The target is a bacterial heme-binding protein.

Target sequence: MEENRMILTDELCDKLCTAALEKSRELGVDVSFAVCDEHGLPRVYRRFGEALVLSITLVAGGYPLFYQGKIAGGIGVGGGTEEEDCAIAEYVVSVFEKLTK

Starting nanobody, numbered sequentially along the chain: QVKLEESGGGLVQAGGSLRLSCAASERTFSKGFMAWFRQAPGAEREFVAVISRSGRYIYYADSVKGRFTISRDNAKVTVYLQMNNLKREDTAVYFCAVILFFADGGLMFMQMYWGQGTQVTVSS

This is the structural model for those sequences.
Amino acid sequence: MEENRMILTDELCDKLCTAALEKSRELGVDVSFAVCDEHGLPRVYRRFGEALVLSITLVAGGYPLFYQGKIAGGIGVGGGTEEEDCAIAEYVVSVFEKLTK
Amino acid sequence: QVKLEESGGGLVQAGGSLRLSCAASERTFSKGFMAWFRQAPGAEREFVAVISRSGRYIYYADSVKGRFTISRDNAKVTVYLQMNNLKREDTAVYFCAVILFFADGGLMFMQMYWGQGTQVTVSS
């Protein structure tokens, strides 16, 4: 790799977690939030409040993150309705885009 | 077995248009993000466009914004790329991709699935 740069730093991951929590509180729903790196490997898992713990399943609230023409990683939200999970995920993506522009 | 099949590539003059299609053979691919990437000779594969399952979230690389339009038809499990005002710099192999997210307990994984690519060549 020409650049040994980690865009999804621990600090950025913390900010994304905070964004997910803020949106979940706005919607009044407890969710679980996750971040994976560009290899699809886990970086963060947070279960907020009493969010349901899920078995193996497709994550409707899963969104890729892009930076400078490449996959930078992904996030996932689960535990609310599909619409709530996606709304939280989209907000978190918007925060990522603002913080990495 | 091939899971994603691109079509619609070819030779086009600069300023022209092409429409790419990519059909998925797996019904579950309709539940993921669908995307286009491209790779020019000697370069790394680069992101072009992505569209969410619902079509509400769409994101473009800066180099194609305003010229390319991504869309999808979930009934056909197919993603499209309308390419207008083509430039020599757009010459590349274009790859269709599907991005799925899976959770297992507290772990989340991202999985990408790729087509074999279709050549787009823009002549001056």

Every structure and every change in binding described here comes from computation, and none has been measured.

## Design 1: F33H and F101N

The starting nanobody is the first template. With F33H in CDR1 and F101N in CDR3, predicted affinity is lower. Both original phenylalanines rest against target Tyr63 and Pro64, and Phe101 also reaches target Val59, Gly62 and Gly74. Polar replacements probably suit this patch poorly, but the variant cannot be placed reliably on the target, so its contacts are unknown.

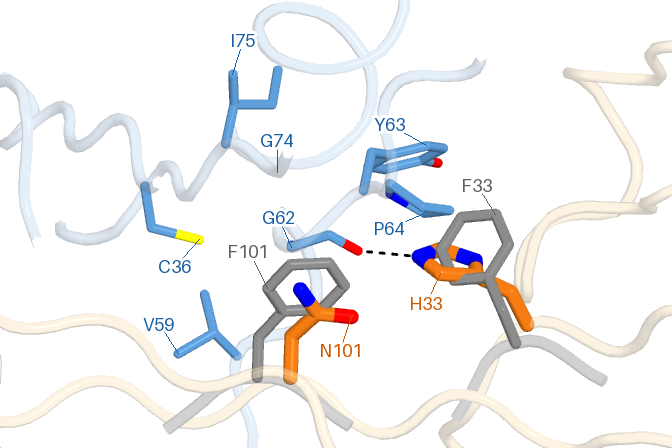
F33H and F101N near target Val59, Tyr63 and Pro64, with old side chains gray, new ones orange and target residues blue. These views use one predicted model apiece and draw its polar contacts as dashes; the text counts only contacts that most of the models share.

## Design 2: Y57W

The CDR2 substitution Y57W greatly improves predicted binding. Binder Tyr57 lies against target Tyr63 and Val93 and hydrogen bonds to Glu97. Tryptophan gives up that bond, keeps the packing and extends it to Glu90 on the target's helix. The larger ring appears to cover enough surface to outweigh the lost bond. Elsewhere, binder Phe33, Phe37 and Tyr59 gain contact with target Gly62, Phe66 and Glu97, respectively. This design becomes the template.

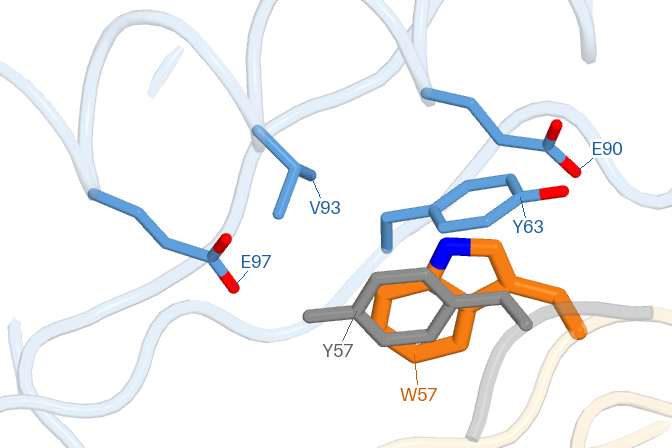
Y57W beside target Tyr63, Glu90, Val93 and Glu97.

## Design 3: A103F and L107A

Combining A103F and L107A in CDR3 gives much higher predicted affinity. Binder Ala103 only grazes target Leu54, Ser55 and Thr57. Phenylalanine settles against target Tyr45, Leu54, Thr57, Val59 and Val77, with a backbone hydrogen bond to Thr57. At binder position 107, alanine touches target Pro42 as leucine does. Filling a largely hydrophobic site with the new ring is the likeliest explanation, although the substitutions are not tested separately. Both enter the template.

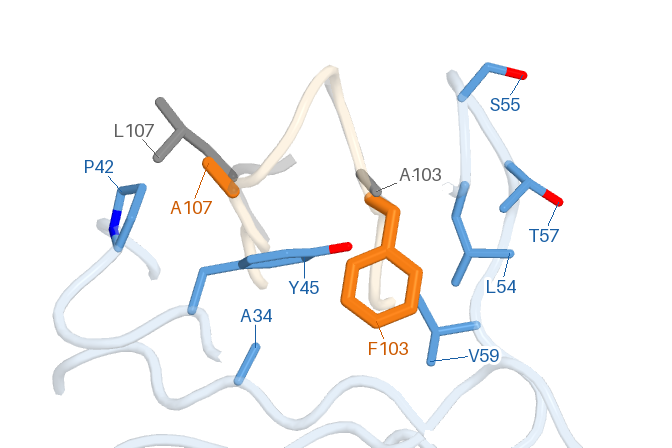
A103F and L107A with target Pro42, Tyr45, Leu54, Thr57 and Val59.

## Design 4: Y59R and F101N

A design carrying Y59R in CDR2 and F101N is far inferior by the score. Binder Arg59 trades the tyrosine's packing against target Phe66 and Glu97 for a salt bridge to Glu97. Binder Asn101 preserves the backbone hydrogen bond to target Val59 but packs only against Gly62. The new charge pair seems unable to make up for the aromatic contacts lost, and the template stays as it is.

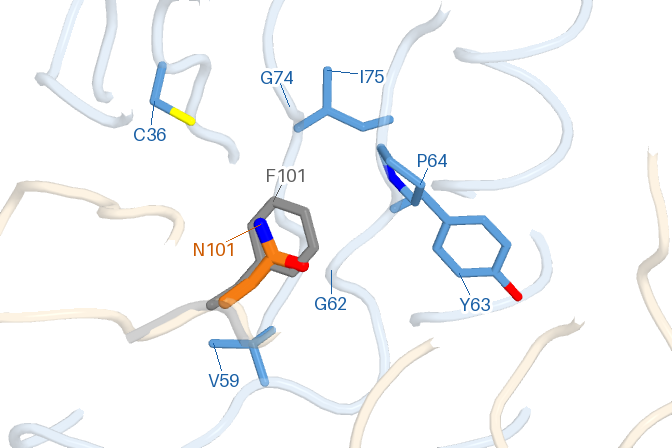
F101N among target Val59, Gly62, Tyr63, Pro64 and Gly74.

## Design 5: M108L

Predicted binding is reduced by M108L in CDR3. Leucine meets the same target strand residues as methionine: Ala34, Val35, Cys36, Ile75 and Gly76. Its neighbors rearrange, however. Alongside some gains, binder Phe101, Phe103 and Met110 lose packing against target Val59, Tyr45 and Cys36, respectively. A branched side chain may fit less easily than flexible methionine, even though both are hydrophobic.

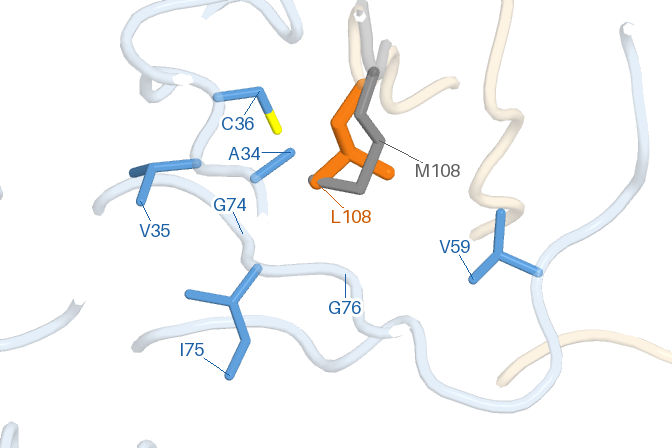
M108L against target Ala34, Val35, Cys36, Ile75 and Gly76.

## Design 6: F101L and G106E

When CDR3 receives F101L and G106E, predicted affinity is lower. Binder Leu101 holds the backbone hydrogen bond and still touches target Gly62 and Tyr63, but no longer packs against Val59, Pro64 or Gly74. Binder residue 106 only brushes target Tyr45, whether glycine or glutamate. The contacts point to the missing ring, without excluding a cost from the glutamate.

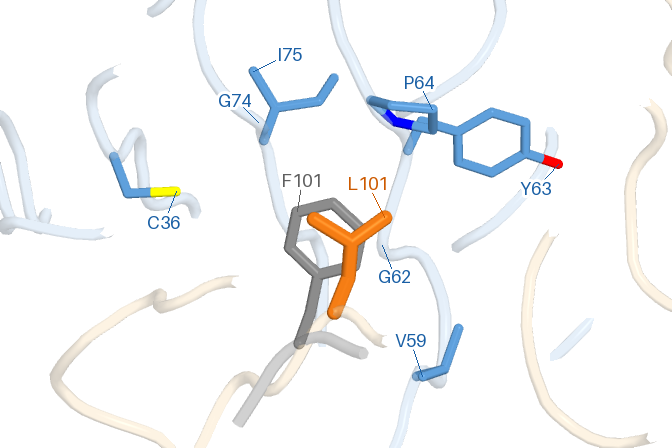
F101L with target Val59, Gly62, Tyr63, Pro64 and Gly74.

## Design 7: F103H and A107Y

Together, F103H and A107Y sharply reduce predicted binding. Binder His103 retains the backbone bond to target Thr57 and contact with Leu54 and Val59, but loses packing against Tyr45, Thr57 and Val77. Binder Tyr107, despite its bulk, finds no partner beyond target Pro42. Histidine's smaller, more polar ring is plausibly a poor match for the hydrophobic site.

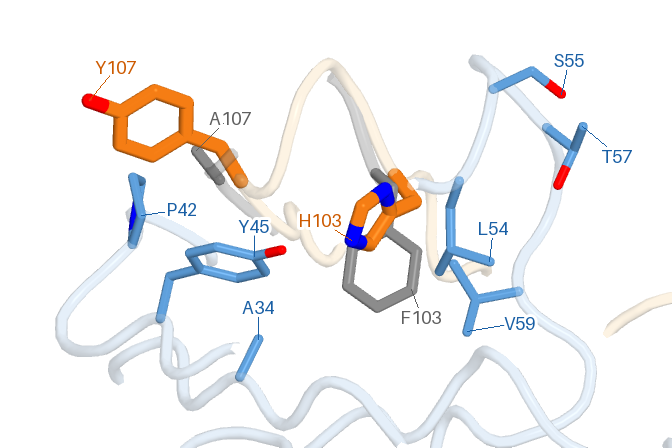
F103H and A107Y near target Pro42, Tyr45, Leu54 and Val59.

## Design 8: F101E and G105T

Predicted affinity is much lower with F101E and G105T. Binder Glu101 hydrogen bonds to the backbone of target Tyr63 and touches Pro64, but the bond to Val59 and the ring's other contacts disappear. Binder Thr105 skims target Tyr45, Ile56 and Thr57, where glycine has no stable contact. The nanobody also shifts, and its Lys31 and Leu100 leave target Leu58. Placing a charge on an uncharged patch is probably costly, because the carboxylate must shed water.

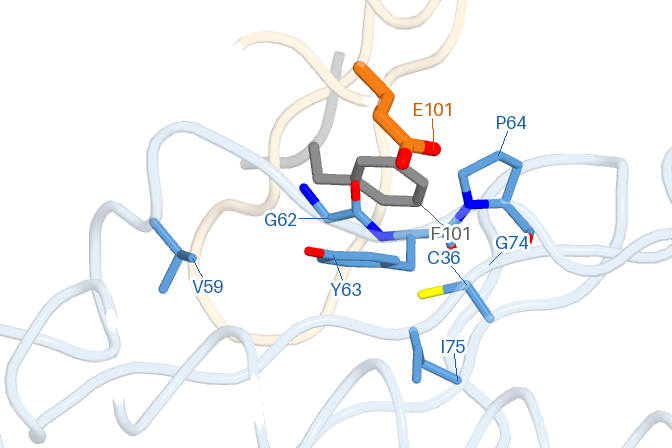
F101E beside target Val59, Tyr63 and Pro64.

## Design 9: M110T

The single CDR3 substitution M110T makes the design far inferior by the score. Binder Met110 lies among target Cys36, Gly40, Ile71 and Gly73 and shares a backbone hydrogen bond with Gly40. Threonine maintains none of this, presumably because it is too short and polar. Binder Lys31 and Arg56 form salt bridges to target Glu82 and Glu90, while binder Glu44 loses its bridge to target Lys70. The new pairs do not offset the losses.

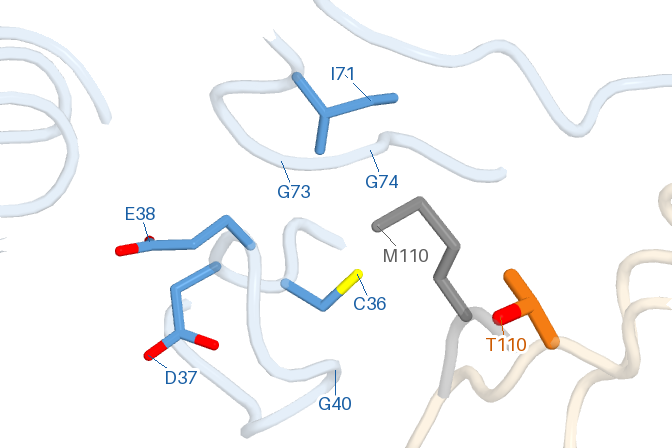
M110T with target Cys36, Gly40, Ile71 and Gly73.

## Design 10: F103L

On its own, F103L lowers predicted affinity. Leucine keeps the backbone bond to target Thr57 and packs against Tyr45, Leu54 and Val59, but not against Thr57 or Val77 as phenylalanine does. This suggests that the site rewards the reach and shape of the ring as well as its hydrophobicity.

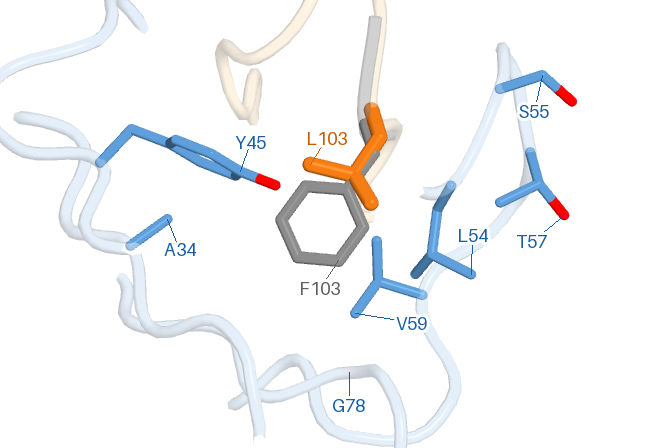
F103L among target Tyr45, Leu54, Thr57 and Val59.

## Design 11: W57H and F103Y

With W57H and F103Y, predicted binding is greatly reduced. Binder His57 touches and hydrogen bonds to target Glu90 but lacks the tryptophan's contacts with Tyr63 and Val93. Binder Tyr103 keeps its backbone bond yet stops packing against target Thr57 and Val77, perhaps because the hydroxyl is hard to accommodate. Either substitution, or both, could be responsible.

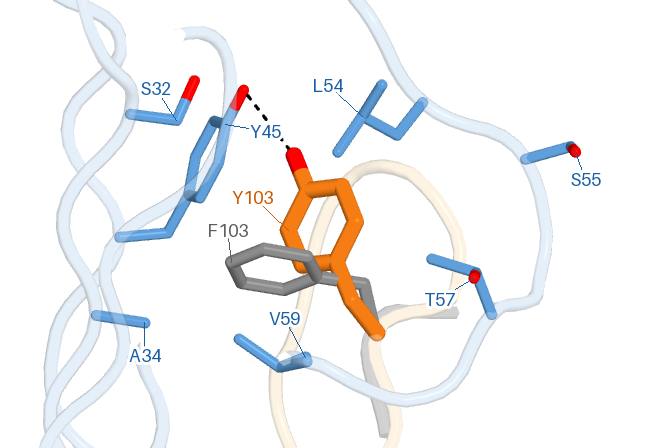
F103Y near target Tyr45, Leu54, Thr57 and Val59.

## Design 12: A107G and M110I

The pairing of A107G with M110I is far inferior to the template by the score. Binder Gly107 loses target Pro42 and only grazes Ala34 and Tyr45. Binder Ile110 keeps target Cys36 but releases Gly40, Ile71 and Gly73, along with the backbone bond. Isoleucine, like threonine, branches close to the backbone and may be unable to follow methionine's path. Glycine may also loosen the loop.

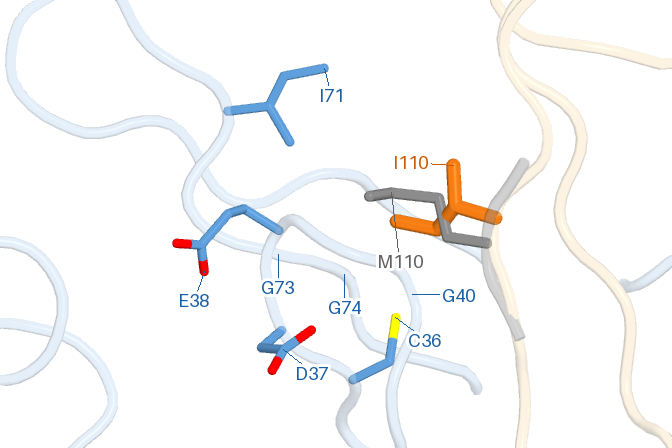
M110I beside target Cys36, Gly40, Ile71 and Gly73.

## Design 13: F101Q and M110I

Introducing F101Q together with M110I leaves predicted affinity much lower. Binder Gln101 contacts target Tyr63 and Pro64 and hydrogen bonds to the Tyr63 backbone, but gives up Val59, Gly62 and Gly74. Binder Ile110 now makes only glancing contact with target Ile71. CDR3 thus loses packing at separate points, which probably compounds the cost.

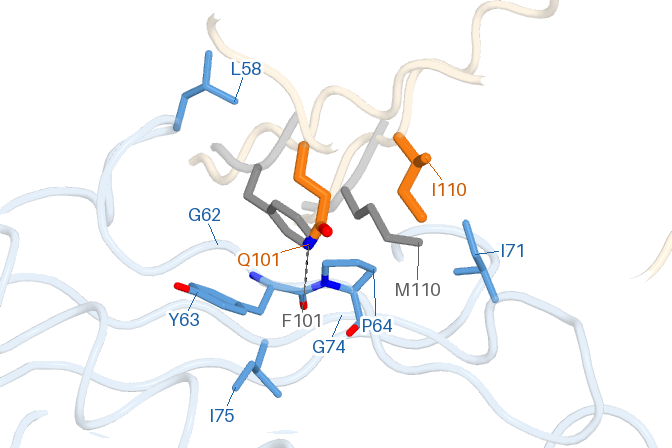
F101Q and M110I with target Tyr63, Pro64, Ile71 and Gly74.

## Design 14: Y59D and G105P

After Y59D and G105P, predicted binding is essentially unchanged. Binder Asp59 loses the tyrosine's packing against target Phe66 and Glu97 and brings a like charge near Glu97, while binder Pro105 lightly touches target Leu54. These contacts do not explain the neutral result. Position 59 may be tolerant, or proline may compensate by stiffening CDR3. Neither substitution is carried forward.

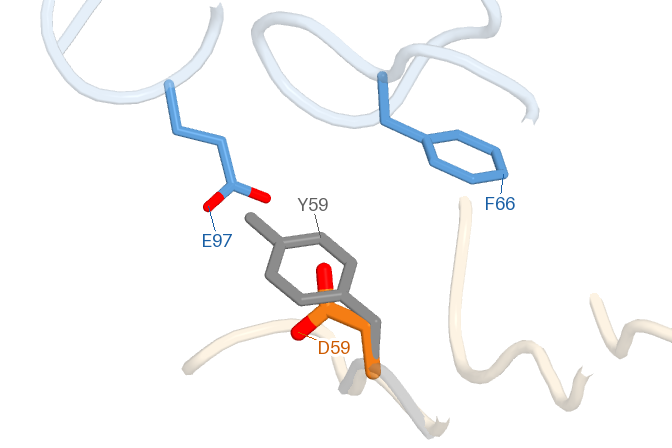
Y59D next to target Phe66 and Glu97.

## Design 15: I99T and F103Y

The CDR3 substitutions I99T and F103Y strongly reduce predicted binding. Binder Ile99 rests on target Pro64, whereas threonine has no lasting partner. Binder Tyr103 again loses packing against target Thr57 and Val77. The repeated pattern casts suspicion on the hydroxyl, although tyrosine has a companion substitution each time.

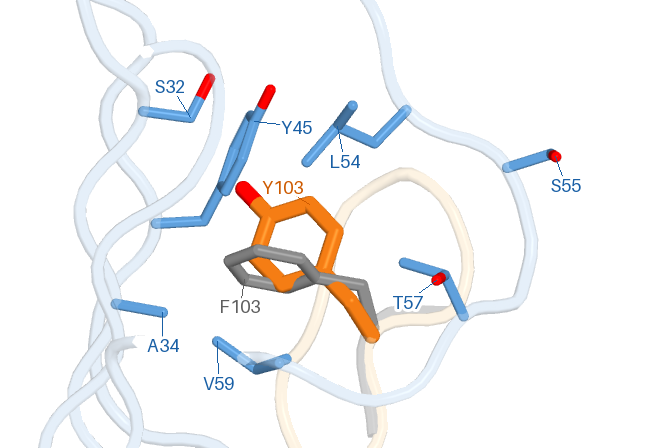
F103Y with target Ala34, Tyr45, Leu54, Thr57 and Val59.

## Design 16: W57S and F101H

By the score, the design with W57S and F101H is far inferior. Binder Ser57 hardly reaches target Tyr63 and Glu90 and loses Val93 entirely. Binder His101 preserves the backbone bond and contact with target Gly62, Tyr63 and Pro64, but not the packing against Val59 and Gly74. Both substitutions remove nonpolar surface around target Tyr63, a likely source of the decline.

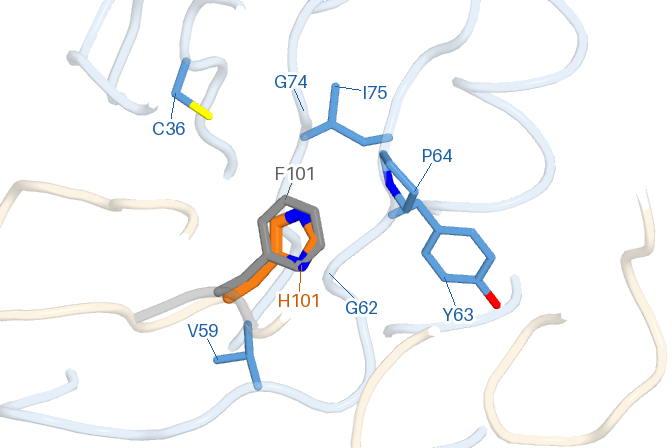
F101H among target Val59, Gly62, Tyr63, Pro64 and Gly74.

## Design 17: S52N and F109Y

With S52N in CDR2 and F109Y in CDR3, predicted affinity is higher. Binder Ser52 has no consistent partner, but the longer asparagine hydrogen bonds to target Tyr63. Binder Tyr109 lies against target Pro42 as phenylalanine does, and binder Asp104 loses contact with target Ile56. The added bond is a plausible cause, since it sacrifices no aromatic side chain, but its effect is not isolated. Both substitutions join the template.

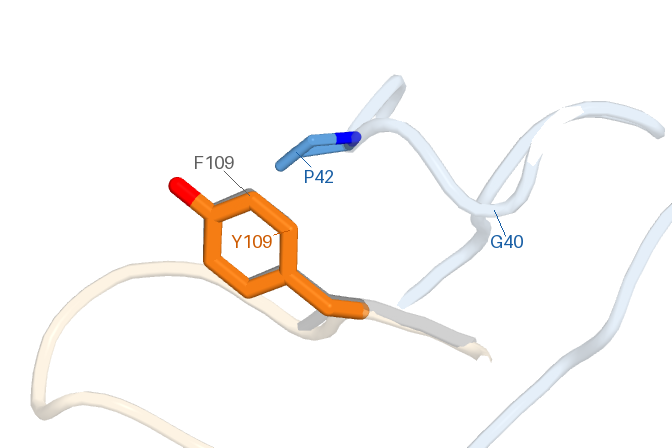
F109Y beside target Gly40 and Pro42.

## Design 18: F101G and F103M

Predicted binding is reduced by the combination of F101G and F103M. Binder Gly101 retains only the backbone bond to target Val59. Binder Met103 keeps its own backbone bond and target Leu54, Val59 and Val77, while exchanging packing against target Tyr45, Thr57 and Gly78 for target Ser32, Phe33 and Gly76. Binder Ala107 and Tyr109 both leave target Pro42. The flexible methionine may help the loop resettle and partly cushion the loss of the rings.

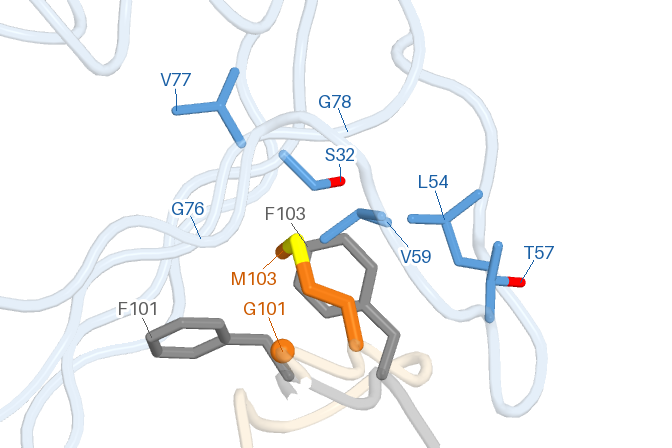
F101G and F103M near target Ser32, Leu54, Val59, Gly76 and Val77.

## Design 19: F101L

Made alone, F101L gives much lower predicted affinity. Leucine again keeps the backbone bond and target Gly62 and Tyr63 while losing packing against Val59, Pro64 and Gly74. Binder Phe37 also leaves target Phe66. Here the loss belongs to one substitution, and it suggests that the flat ring fits in a way leucine cannot. The contacts do not clearly explain why the drop exceeds those in designs 6 and 18, which each include a second change.

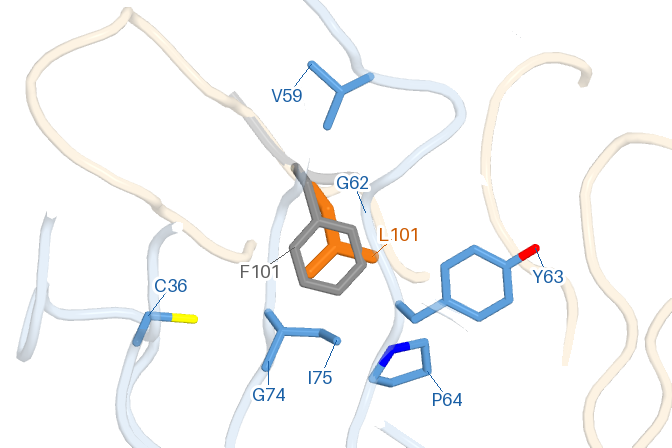
F101L against target Val59, Gly62, Tyr63, Pro64 and Gly74.

## The resulting nanobody and the target's preferences

The best design is design 17, which carries S52N, Y57W, A103F, L107A and F109Y. Its predicted affinity is much higher than that of the starting nanobody, and its interface is modelled with confidence.

Final sequence: QVKLEESGGGLVQAGGSLRLSCAASERTFSKGFMAWFRQAPGAEREFVAVINRSGRWIYYADSVKGRFTISRDNAKVTVYLQMNNLKREDTAVYFCAVILFFFDGGAMYMQMYWGQGTQVTVSS

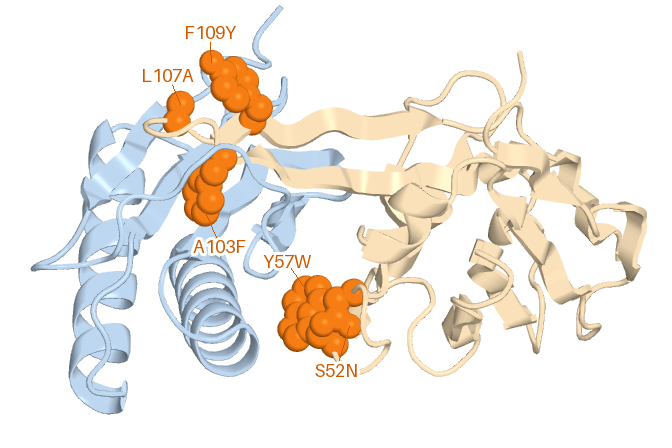
The whole final complex, with the target pale blue, the binder pale orange and side chains that differ from the start as orange spheres.

The predictions favor a CDR3 that combines well-fitted hydrophobic side chains with backbone hydrogen bonds to target Val59, Thr57 and Gly40. Phenylalanine is preferred at binder position 101, against target Gly62, Tyr63 and Pro64, and at position 103, among target Tyr45, Leu54, Val59 and Val77. Long, unbranched methionines are preferred at binder positions 108 and 110, both beside target Cys36.

In CDR2, the predictions favor tryptophan at position 57, spanning target Tyr63, Glu90 and Val93. Binder Asn52, which hydrogen bonds to target Tyr63, and binder Ala107 and Tyr109, which lie against target Pro42, are supported only as members of paired substitutions.

The changes to avoid, by these predictions, are smaller or more polar residues at binder positions 57, 101 and 103, and branched residues at 108 and 110. Even conservative hydrophobic replacements lower predicted affinity in this loop, and in these designs a new salt bridge or hydrogen bond does not repay the loss of central packing.